# Which side chains suit a minibinder against a MarR-family transcriptional regulator

The target is a transcriptional regulator of the MarR family; the sequence shown may be one domain of it.

Target sequence: MDAEGNEKTMESLLRLDQQICFALYGAAHAFTRAYKPLLDPIGLTYPQYLVMMALWEKETSTVKALGEMLGLDSGTLSPLLKRLEHAGLITRKRGTVDERQVLVALTPKGADLKKEGVKIMAAIGGATGCGLEELAQLRDQVNALKEGLSRP

Starting minibinder sequence: SYKKAISEVEIKSKNDTVIIDVELELLGSDGDKLAVYVKNKKEIEIDGKKLNIQLFIIREDDGSLEIFLNQLRKKPSQKPKKLKATIKKAKFVN

Computed backbone of the complex, before any changes:
Amino acid sequence: MDAEGNEKTMESLLRLDQQICFALYGAAHAFTRAYKPLLDPIGLTYPQYLVMMALWEKETSTVKALGEMLGLDSGTLSPLLKRLEHAGLITRKRGTVDERQVLVALTPKGADLKKEGVKIMAAIGGATGCGLEELAQLRDQVNALKEGLSRP
Amino acid sequence: SYKKAISEVEIKSKNDTVIIDVELELLGSDGDKLAVYVKNKKEIEIDGKKLNIQLFIIREDDGSLEIFLNQLRKKPSQKPKKLKATIKKAKFVN
């Protein structure tokens, strides 16, 4: 067996198409691309849409809580919030109880956008080709993996 | 919000049209402002082929309705048929 035969097992194990990490990396980018034509009419990028979804769930939030919920550091989150504020979708203000906290709240315009977000949620299903139960099962498996990777 | 939507839906391809009756379940709502109904899986026959589809009907507070049709594919990478869904009739019931 030549050197190519001795390397087949290692090459097979190190192929990109065998790597769960690369599959998840690719899927994240594929979602971004699938959302873009749906989000462009309402002027949001995919990360901005995720921020808006977090705010549609809650009456108010802090920048810290949003960062924790979304898994985003301040260097990524702060520009997203600035863009959303300039678009008139949110406000940012210092907390009255703890002035070191920055409160984020939806404007009426930002709150009204939720119905477009729901339509986008319905439409993205077509891009996946998967039913709701299949997607929920996949989400749960990915979240379990993510939780395991986050442990010390 | 009502628990169910009962709808007559027209589905068109380039060369074919089918009309189905479908019962959709409430998926979620935002008070009286918005309600989303889903039929998660429905088999139809169009262009001589059987397909599985998913339907969403979104009802707004002004009574407007919007429908979304998604194709469920055994191989999600397969290119979906170009289909258009139109609500012909809808009734909302508990």
């Amino acid at each position: 067996m030549d050197a190519e035969g001795n390397e087949k097992t290692m090459e097979s194990l190190l192929r990109l198409d065998q790597q769960i990490c690369f599959a998840l990396y690719g899927a994240a980018h594929a979602f971004t691309r699938a959302y873009k034509p749906l989000l462009d009419p309402i002027g949001l990028t995919y990360p901005q849409y995720l921020v808006m979804m977090a705010l549609w769930e809650k009456e108010t939030s802090t920048v810290k809580a949003l960062g924790e919920m979304l898994g985003l550091d301040s260097g990524t989150l702060s520009p997203l919030l600035k863009r959303l504020e300039h678009a008139g979708l949110i406000t940012r203000k210092r907390g009255t109880v703890d002035e070191r906290q920055v409160l984020v709240a939806l404007t009426p315009k930002g709150a009204d956008l939720k119905k477009e977000g729901v339509k986008i949620m319905a439409a993205i299903g077509g891009a996946t080709g998967c039913g709701l139960e299949e997607l929920a099962q996949l989400r749960d498996q990915v979240n379990a993996l993510k939780e395991g990777l986050s442990r010390p | 919000s009502y628990k169910k939507a009962i709808s007559e839906v027209e589905i068109k391809s380039k060369n074919d049209t089918v009309i189905i009756d479908v019962e959709l379940e409430l998926l979620g709502s935002d008070g009286d402002k918005l309600a989303v109904y889903v039929k998660n899986k429905k088999e139809i026959e169009i262009d001589g082929k059987k397909l599985n589809i998913q339907l969403f009907i979104i009802r707004e507070d002004d009574g407007s309705l919007e429908i979304f049709l998604n194709q469920l594919r055994k191989k999600p990478s397969q290119k979906p048929k170009k289909l258009k869904a139109t609500i012909k009739k809808a009734k909302f019931v508990n």

Every structure and every binding outcome below comes from computer prediction; none of it has been measured in an assay.

## 1. Glutamate in place of Asp30

Glutamate in place of Asp30; relative to the parent sequence (always the best design so far, here the starting one), predicted binding deteriorates. Asp30 sits on the binder's strand 2, where it packs against the target's Lys114 and forms a salt bridge with it. Glu30 is modelled making both contacts too, so the contacts don't explain the loss. The extra length of glutamate may suit this spot less well. Asp30 stays.

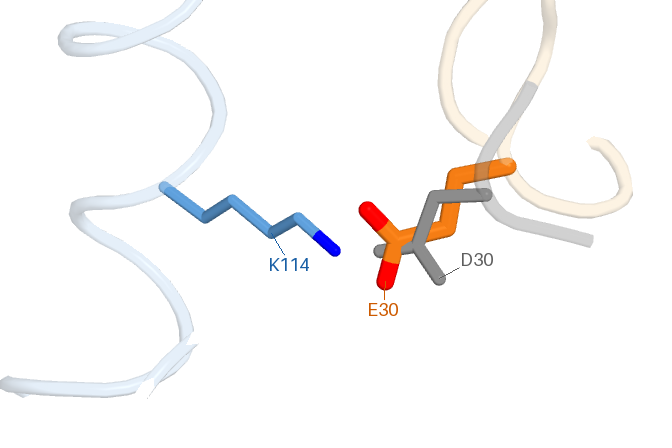
Glutamate in place of the binder's Asp30, near target Lys114; the old side chain is gray, the new one orange and the target's residues blue. Here and below, any dashes link polar atoms that lie close in one sampled model; the discussion ignores those that don't recur across predictions.

## 2. Asparagine in place of Leu27, lysine in place of Arg73

If the binder takes on asparagine in place of Leu27 and lysine in place of Arg73, its engagement with the target is predicted to be badly impaired. In the parent sequence, Leu27 on strand 2 only grazes the target's Met121. Arg73, in a loop, does more: its side chain hydrogen-bonds to the backbone of Gly126, and its own backbone pairs with that of Gly129. The model can't place the mutant's interface with confidence, so there are no new contacts to compare, and the two edits can't be separated. Both are dropped.

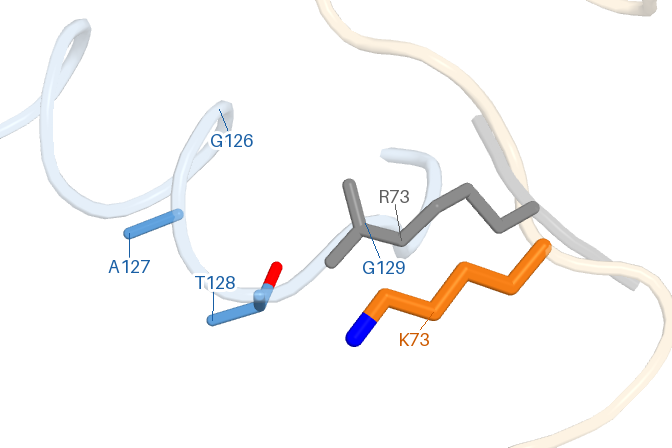
Lysine in place of the binder's Arg73, with target residues Gly126, Ala127, Thr128 and Gly129.

## 3. Lysine in place of Glu66

With lysine in place of Glu66, the complex with the target is predicted to form less readily. Glu66, on strand 6, packs against the target's Lys119 and forms a salt bridge with it. Lys66 keeps only a marginal touch on that residue, and the binder's Glu60 also loses its salt bridge with the target's Lys115. The likely reason is charge: a positive side chain now faces a positive one. The parent sequence keeps Glu66.

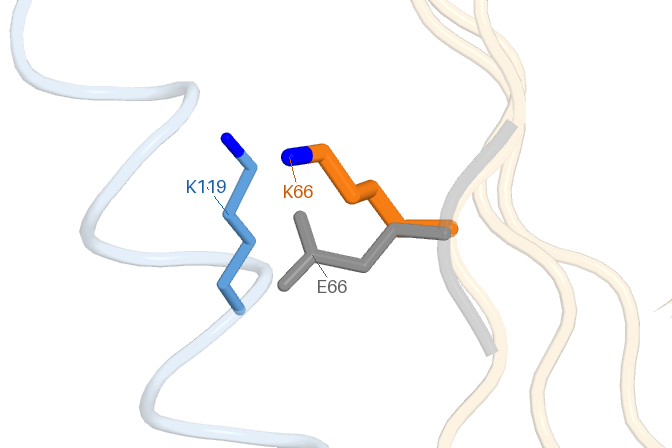
Lysine in place of the binder's Glu66, near target Lys119.

## 4. Glutamine in place of Leu34, methionine in place of Phe56

Glutamine in place of Leu34 plus methionine in place of Phe56, against this target: favorable, by prediction, and plainly so. Leu34, on strand 3, packs on the target's Lys115 and Val118. Gln34 keeps that packing, and its side chain adds a hydrogen bond to the backbone of Lys115. On strand 5, Phe56 packs on Ala122, while Met56 reaches both Ala122 and Leu132.

There is a trade elsewhere. The binder's Asn70 gains hydrogen bonds to the backbone of Gly125 and Cys130, while Val38 and Asn40 let go of Leu132. The new polar contact at position 34 may help, but the edits arrive together and neither can claim the gain. Both are carried forward.

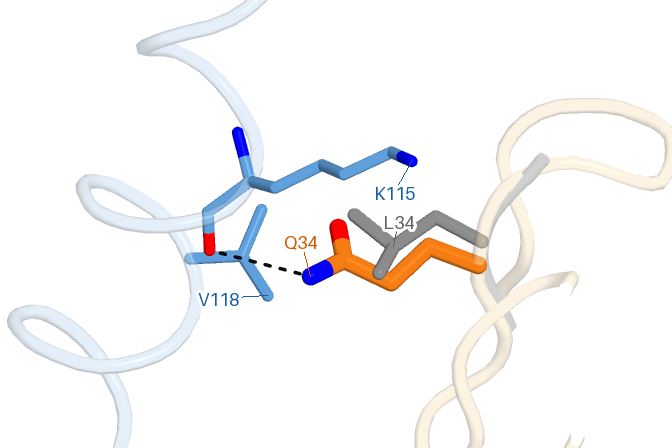
Glutamine in place of the binder's Leu34, beside target residues Lys115 and Val118.

## 5. Aspartate in place of Glu66, methionine in place of Gln71

The entry for aspartate in place of Glu66 with methionine in place of Gln71 lists a strongly unfavorable predicted effect on binding. Both positions are on strand 6. Asp66 still forms the salt bridge with the target's Lys119, and Met71 grazes Gly129 just as Gln71 does. Asn70 picks up packing on Gly129, while Leu27 loses its packing on Leu132. These shifts look too small to account for so large a drop, and the pair leaves open which edit is responsible. Neither is kept.

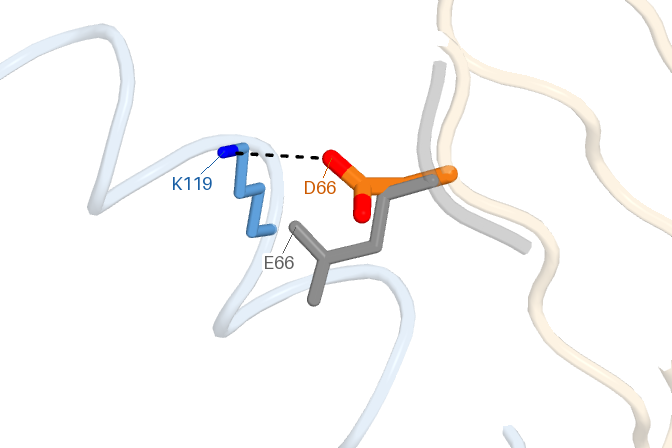
Aspartate in place of the binder's Glu66, near target Lys119.

## 6. Arginine in place of Glu66

The predicted outcome of arginine in place of Glu66 is a loss of binding to the target. The salt bridge between Glu66 and the target's Lys119 disappears. Arg66 packs against that lysine instead, placing two positive charges close together, and Asn70 loses its packing on Gly125. As with lysine at this position, repulsion between like charges is the plausible cause. Glu66 remains in the parent sequence.

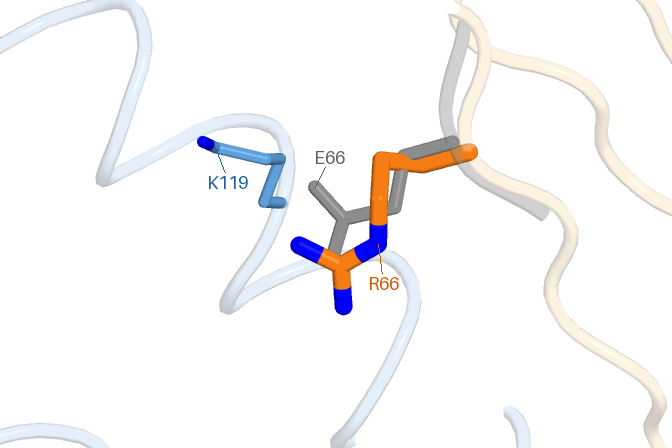
Arginine in place of the binder's Glu66, near target Lys119.

## 7. Threonine in place of Ile58

Threonine in place of Ile58; relative to the parent sequence, predicted binding deteriorates sharply. Ile58, on strand 5, packs on the target's Val118 and Lys119. Thr58 has only a slight touch on either. Threonine is smaller and more polar than isoleucine, so it probably gives up nonpolar contact here that nothing replaces. The edit is discarded.

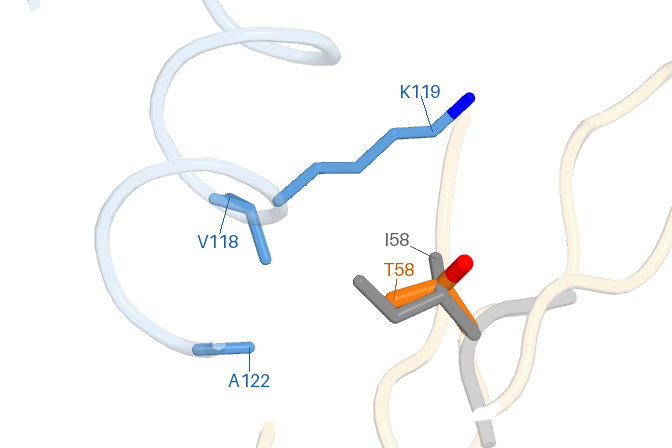
Threonine in place of the binder's Ile58, with target residues Val118, Lys119 and Ala122.

## 8. Tyrosine in place of Glu60

If the binder takes on tyrosine in place of Glu60, its engagement with the target is predicted to be severely impaired. Glu60, on strand 5, forms a salt bridge with the target's Lys119. Tyr60 packs on that lysine but can't offer a negative charge. The mutant even gains packing elsewhere: Asp30 on Lys114, Met56 on Met121 and Glu66 on Lys119. Those extras evidently don't compensate, and the missing charge is the likeliest reason. Glu60 stays.

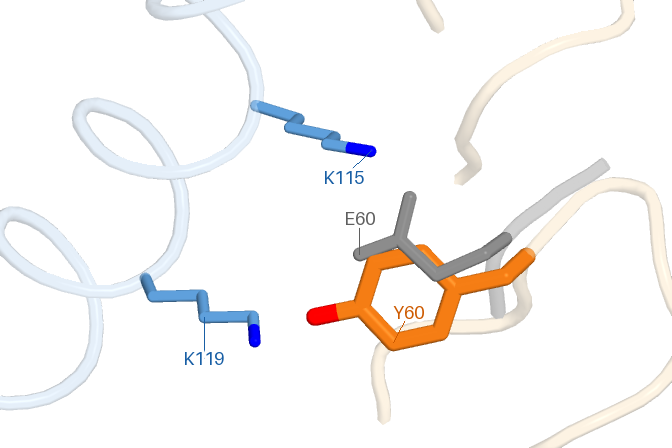
Tyrosine in place of the binder's Glu60, near target residues Lys115 and Lys119.

## 9. Aspartate in place of Glu60

With aspartate in place of Glu60, the complex with the target is predicted to form more readily, a plain gain. Asp60 makes the same salt bridge with the target's Lys119 that Glu60 does, on a side chain one carbon shorter. The retained negative charge fits the result for tyrosine, but the contacts don't show why aspartate should beat glutamate. Asp60 joins the parent sequence, alongside Gln34 and Met56.

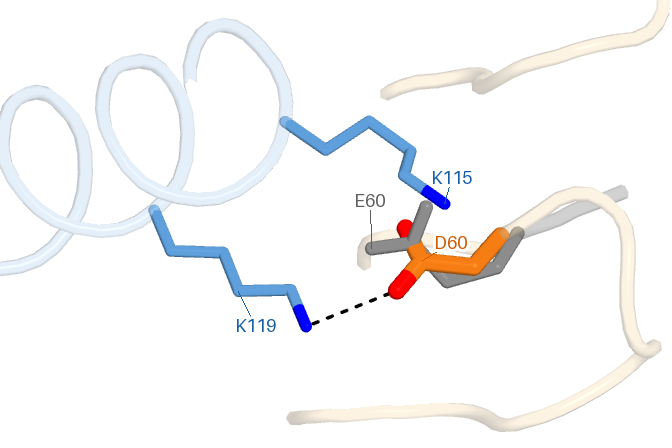
Aspartate in place of the binder's Glu60, near target residues Lys115 and Lys119.

## 10. Tyrosine in place of Asn70

Tyrosine in place of Asn70, against this target: highly unfavorable, by prediction. Asn70, on strand 6, uses its side chain to hydrogen-bond to the backbone of Gly125 and Cys130, and it packs on Gly125 and Gly126. Tyr70 swaps those hydrogen bonds for one to the backbone of Ala122 and adds packing on Leu132.

The surroundings shift as well. Gln54 and Gln71 gain contacts with the target, but Leu27 loses Leu132, Asp30 loses its salt bridge with Lys114, and Met56 loses Ala122. The bulk of tyrosine may be what disturbs this glycine-rich stretch. Asn70 is retained.

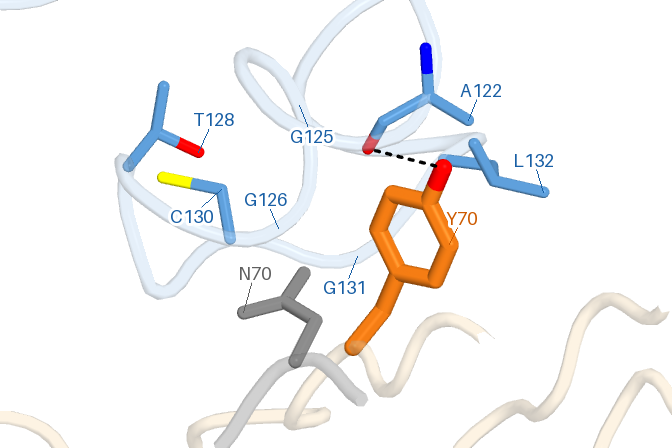
Tyrosine in place of the binder's Asn70, with target residues Ala122, Gly125, Gly126, Thr128, Cys130, Gly131 and Leu132.

## 11. Aspartate in place of Glu66

The entry for aspartate in place of Glu66, this time on its own, lists its predicted effect on binding as essentially null. Asp66 keeps the salt bridge with the target's Lys119 and packs on it too. A negative charge seems to be what matters here, more than its exact reach. The result also casts some suspicion on methionine at position 71 in the earlier pair, though that mutant still had Glu60. With no gain to bank, Glu66 stays.

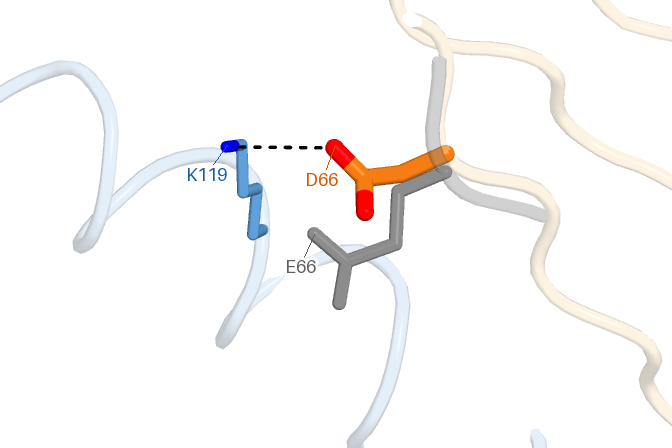
Aspartate in place of the binder's Glu66, tried alone, near target Lys119.

## 12. Tryptophan in place of Phe68

The predicted outcome of tryptophan in place of Phe68 is a large loss of binding to the target. Phe68, on strand 6, packs on the target's Lys119, Ala122 and Ala123. Trp68 holds on to the two alanines but loses Lys119, and neighboring Asn70 loses its packing on Gly125. Tryptophan is aromatic too, so its larger size is the probable problem. Phe68 remains.

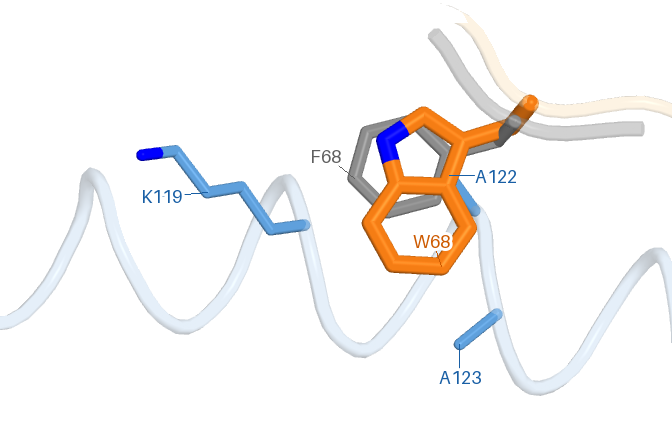
Tryptophan in place of the binder's Phe68, with target residues Lys119, Ala122 and Ala123.

## 13. Arginine in place of Ile58

Arginine in place of Ile58; relative to the parent sequence, predicted binding deteriorates by a wide margin. Arg58 still packs on the target's Val118 but no longer on Lys119. Gln34 loses its hydrogen bond to the backbone of Lys115 and its packing on Lys115 and Val118. New packing by Asp30, Val36 and Met56 doesn't make up for it. Like threonine, arginine is more polar than isoleucine, which may be the shared fault. Ile58 stays.

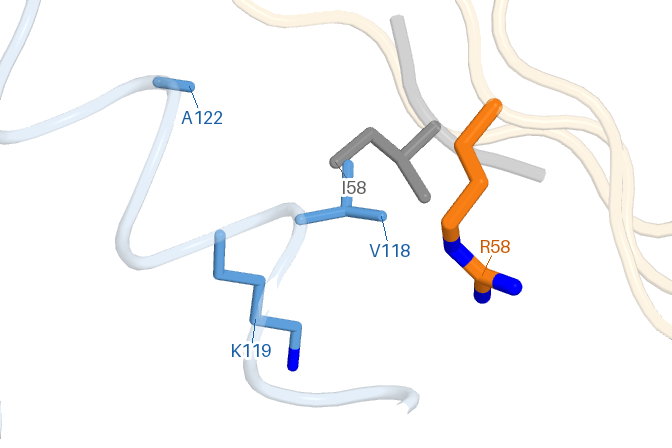
Arginine in place of the binder's Ile58, with target residues Val118, Lys119 and Ala122.

## 14. Glutamate in place of Asp30, leucine in place of Asp61

If the binder takes on glutamate in place of Asp30 and leucine in place of Asp61, its engagement with the target is predicted to be impaired. Glu30 preserves the salt bridge with the target's Lys114. In the loop after strand 5, Asp61 forms a salt bridge with Lys115, and uncharged Leu61 has no steady contact at all. That lost charge pair may contribute, but glutamate at position 30 also did worse alone in the starting design, so the blame can't be assigned. Both aspartates stay.

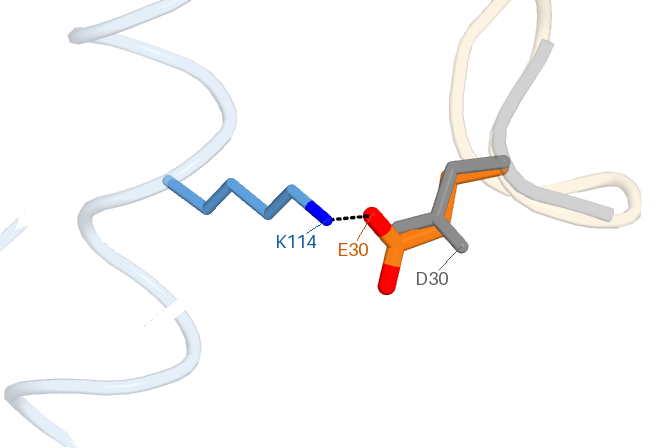
Glutamate in place of the binder's Asp30, from the mutant that also changes Asp61, near target Lys114.

## 15. Leucine in place of Gln34, tyrosine in place of Phe68

With leucine in place of Gln34 and tyrosine in place of Phe68, the complex with the target is predicted to form far less readily. Leu34 packs on the target's Lys115 and Val118 as Gln34 does, but can't make the side-chain hydrogen bond to the backbone of Lys115. Tyr68 matches every packing contact of Phe68. The lost hydrogen bond is one plausible factor and tyrosine's added polar hydroxyl another; the pair doesn't separate them. The parent sequence is unchanged.

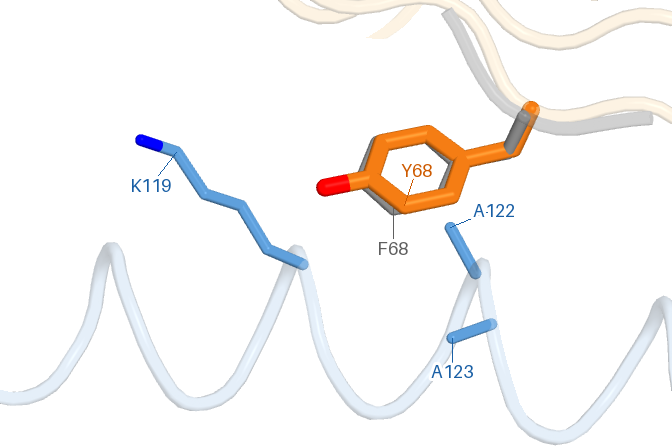
Tyrosine in place of the binder's Phe68, with target residues Lys119, Ala122 and Ala123.

## 16. Tryptophan in place of Met56, leucine in place of Gln71

Tryptophan in place of Met56 plus leucine in place of Gln71, against this target: unfavorable, by prediction. Trp56 keeps its packing on the target's Ala122 but trades Leu132 for Met121. Leu71 grazes Gly129 much as Gln71 does. Asn70 exchanges its hydrogen bonds to the backbone of Gly125 and Cys130 for one to Ala122, and Leu27 lets go of Leu132 while Asn40 picks it up. The bulk of tryptophan may drive this rearrangement, but the edits come as a pair. Neither is adopted.

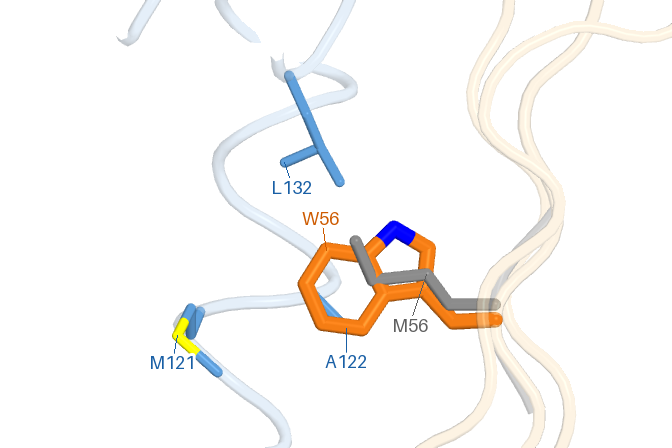
Tryptophan in place of the binder's Met56, with target residues Met121, Ala122 and Leu132.

## 17. Alanine in place of Val36, glycine in place of Leu72

The entry for alanine in place of Val36 with glycine in place of Leu72 lists a strongly unfavorable predicted effect on binding. Val36, on strand 3, has a light touch on the target's Val118, which Ala36 loses. Leu72, in the loop after strand 6, brushes Gly129, Cys130 and Gly131; Gly72 reaches only the first. Contacts by Asp30, Met56 and Asn70 thin out too. Both edits trim nonpolar side chains, a likely common cause, though their shares are unknown. Val36 and Leu72 stay.

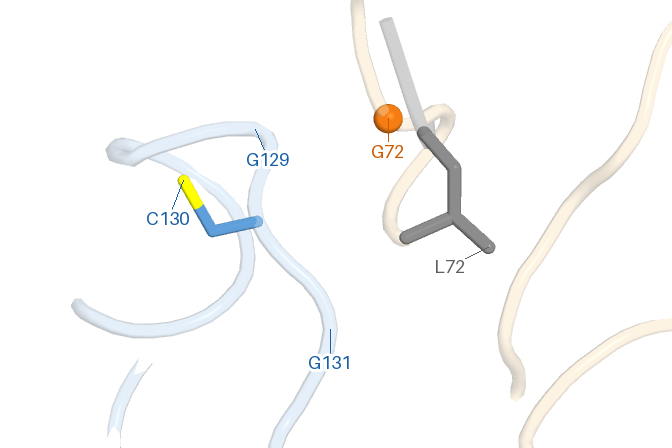
Glycine in place of the binder's Leu72, with target residues Gly129, Cys130 and Gly131.

## 18. Proline in place of Val36, tyrosine in place of Gln54

The predicted outcome of proline in place of Val36 and tyrosine in place of Gln54 is a large loss of binding to the target. Both parent residues make only light contact: Val36 with Val118, and Gln54, on strand 5, with Gly131 and Leu132. The model gives no reliable placement for the mutant, so its contacts can't be read. Proline often disrupts strands, which may be part of the story, but the edits aren't separated. Both are rejected.

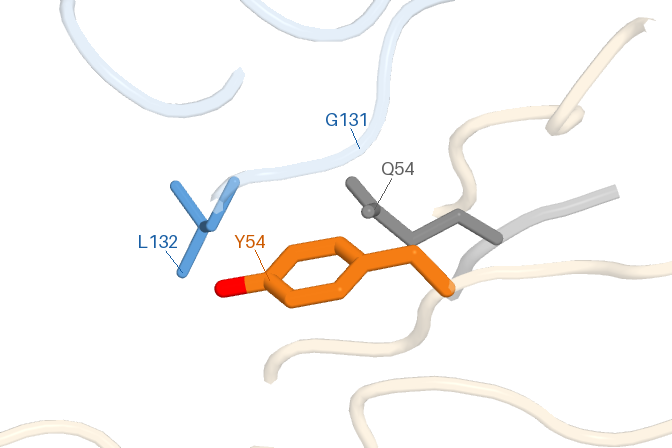
Tyrosine in place of the binder's Gln54, with target residues Gly131 and Leu132.

## The best design and what this target wants

The best design carries glutamine at position 34, methionine at 56 and aspartate at 60. It is predicted to bind far better than the starting one.

Final minibinder sequence: SYKKAISEVEIKSKNDTVIIDVELELLGSDGDKQAVYVKNKKEIEIDGKKLNIQLMIIRDDDGSLEIFLNQLRKKPSQKPKKLKATIKKAKFVN

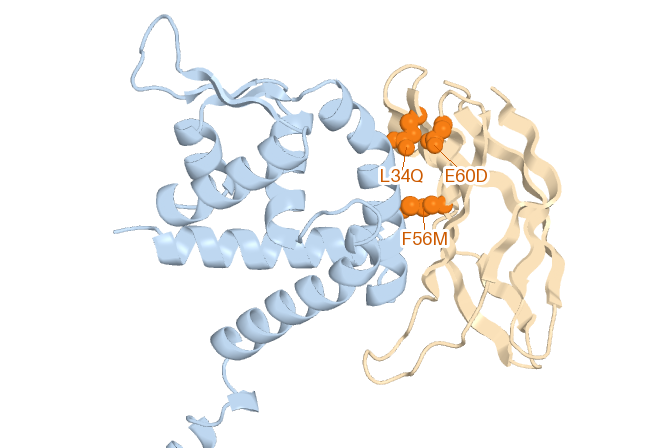
The whole final complex, with the target pale blue, the binder pale orange and the side chains that differ from the start shown as orange spheres.

The predictions favor negative charge opposite the target's lysines. Position 60 wants an acid, preferably aspartate, to pair with Lys119. Position 66 accepts glutamate or aspartate, while lysine and arginine there are best avoided. Position 30 prefers aspartate to glutamate for Lys114, though the glutamate result is clean only in the starting design. Asp61 appears worth keeping for Lys115, on less certain evidence.

Between those charges, the predictions favor a nonpolar center. Isoleucine suits position 58 better than threonine or arginine, and phenylalanine suits 68 better than tryptophan, with tyrosine doubtful. Glutamine at 34 and methionine at 56 look good together, but their separate contributions remain unknown.

Near the target's glycine-rich turn, the predictions favor asparagine at 70 over bulky tyrosine. Keeping Arg73, Leu72, Val36 and Leu27 is the cautious choice, since each was changed only as part of a pair that did far worse. The same caution applies to Gln71 and Gln54, whose light contacts don't prove them dispensable.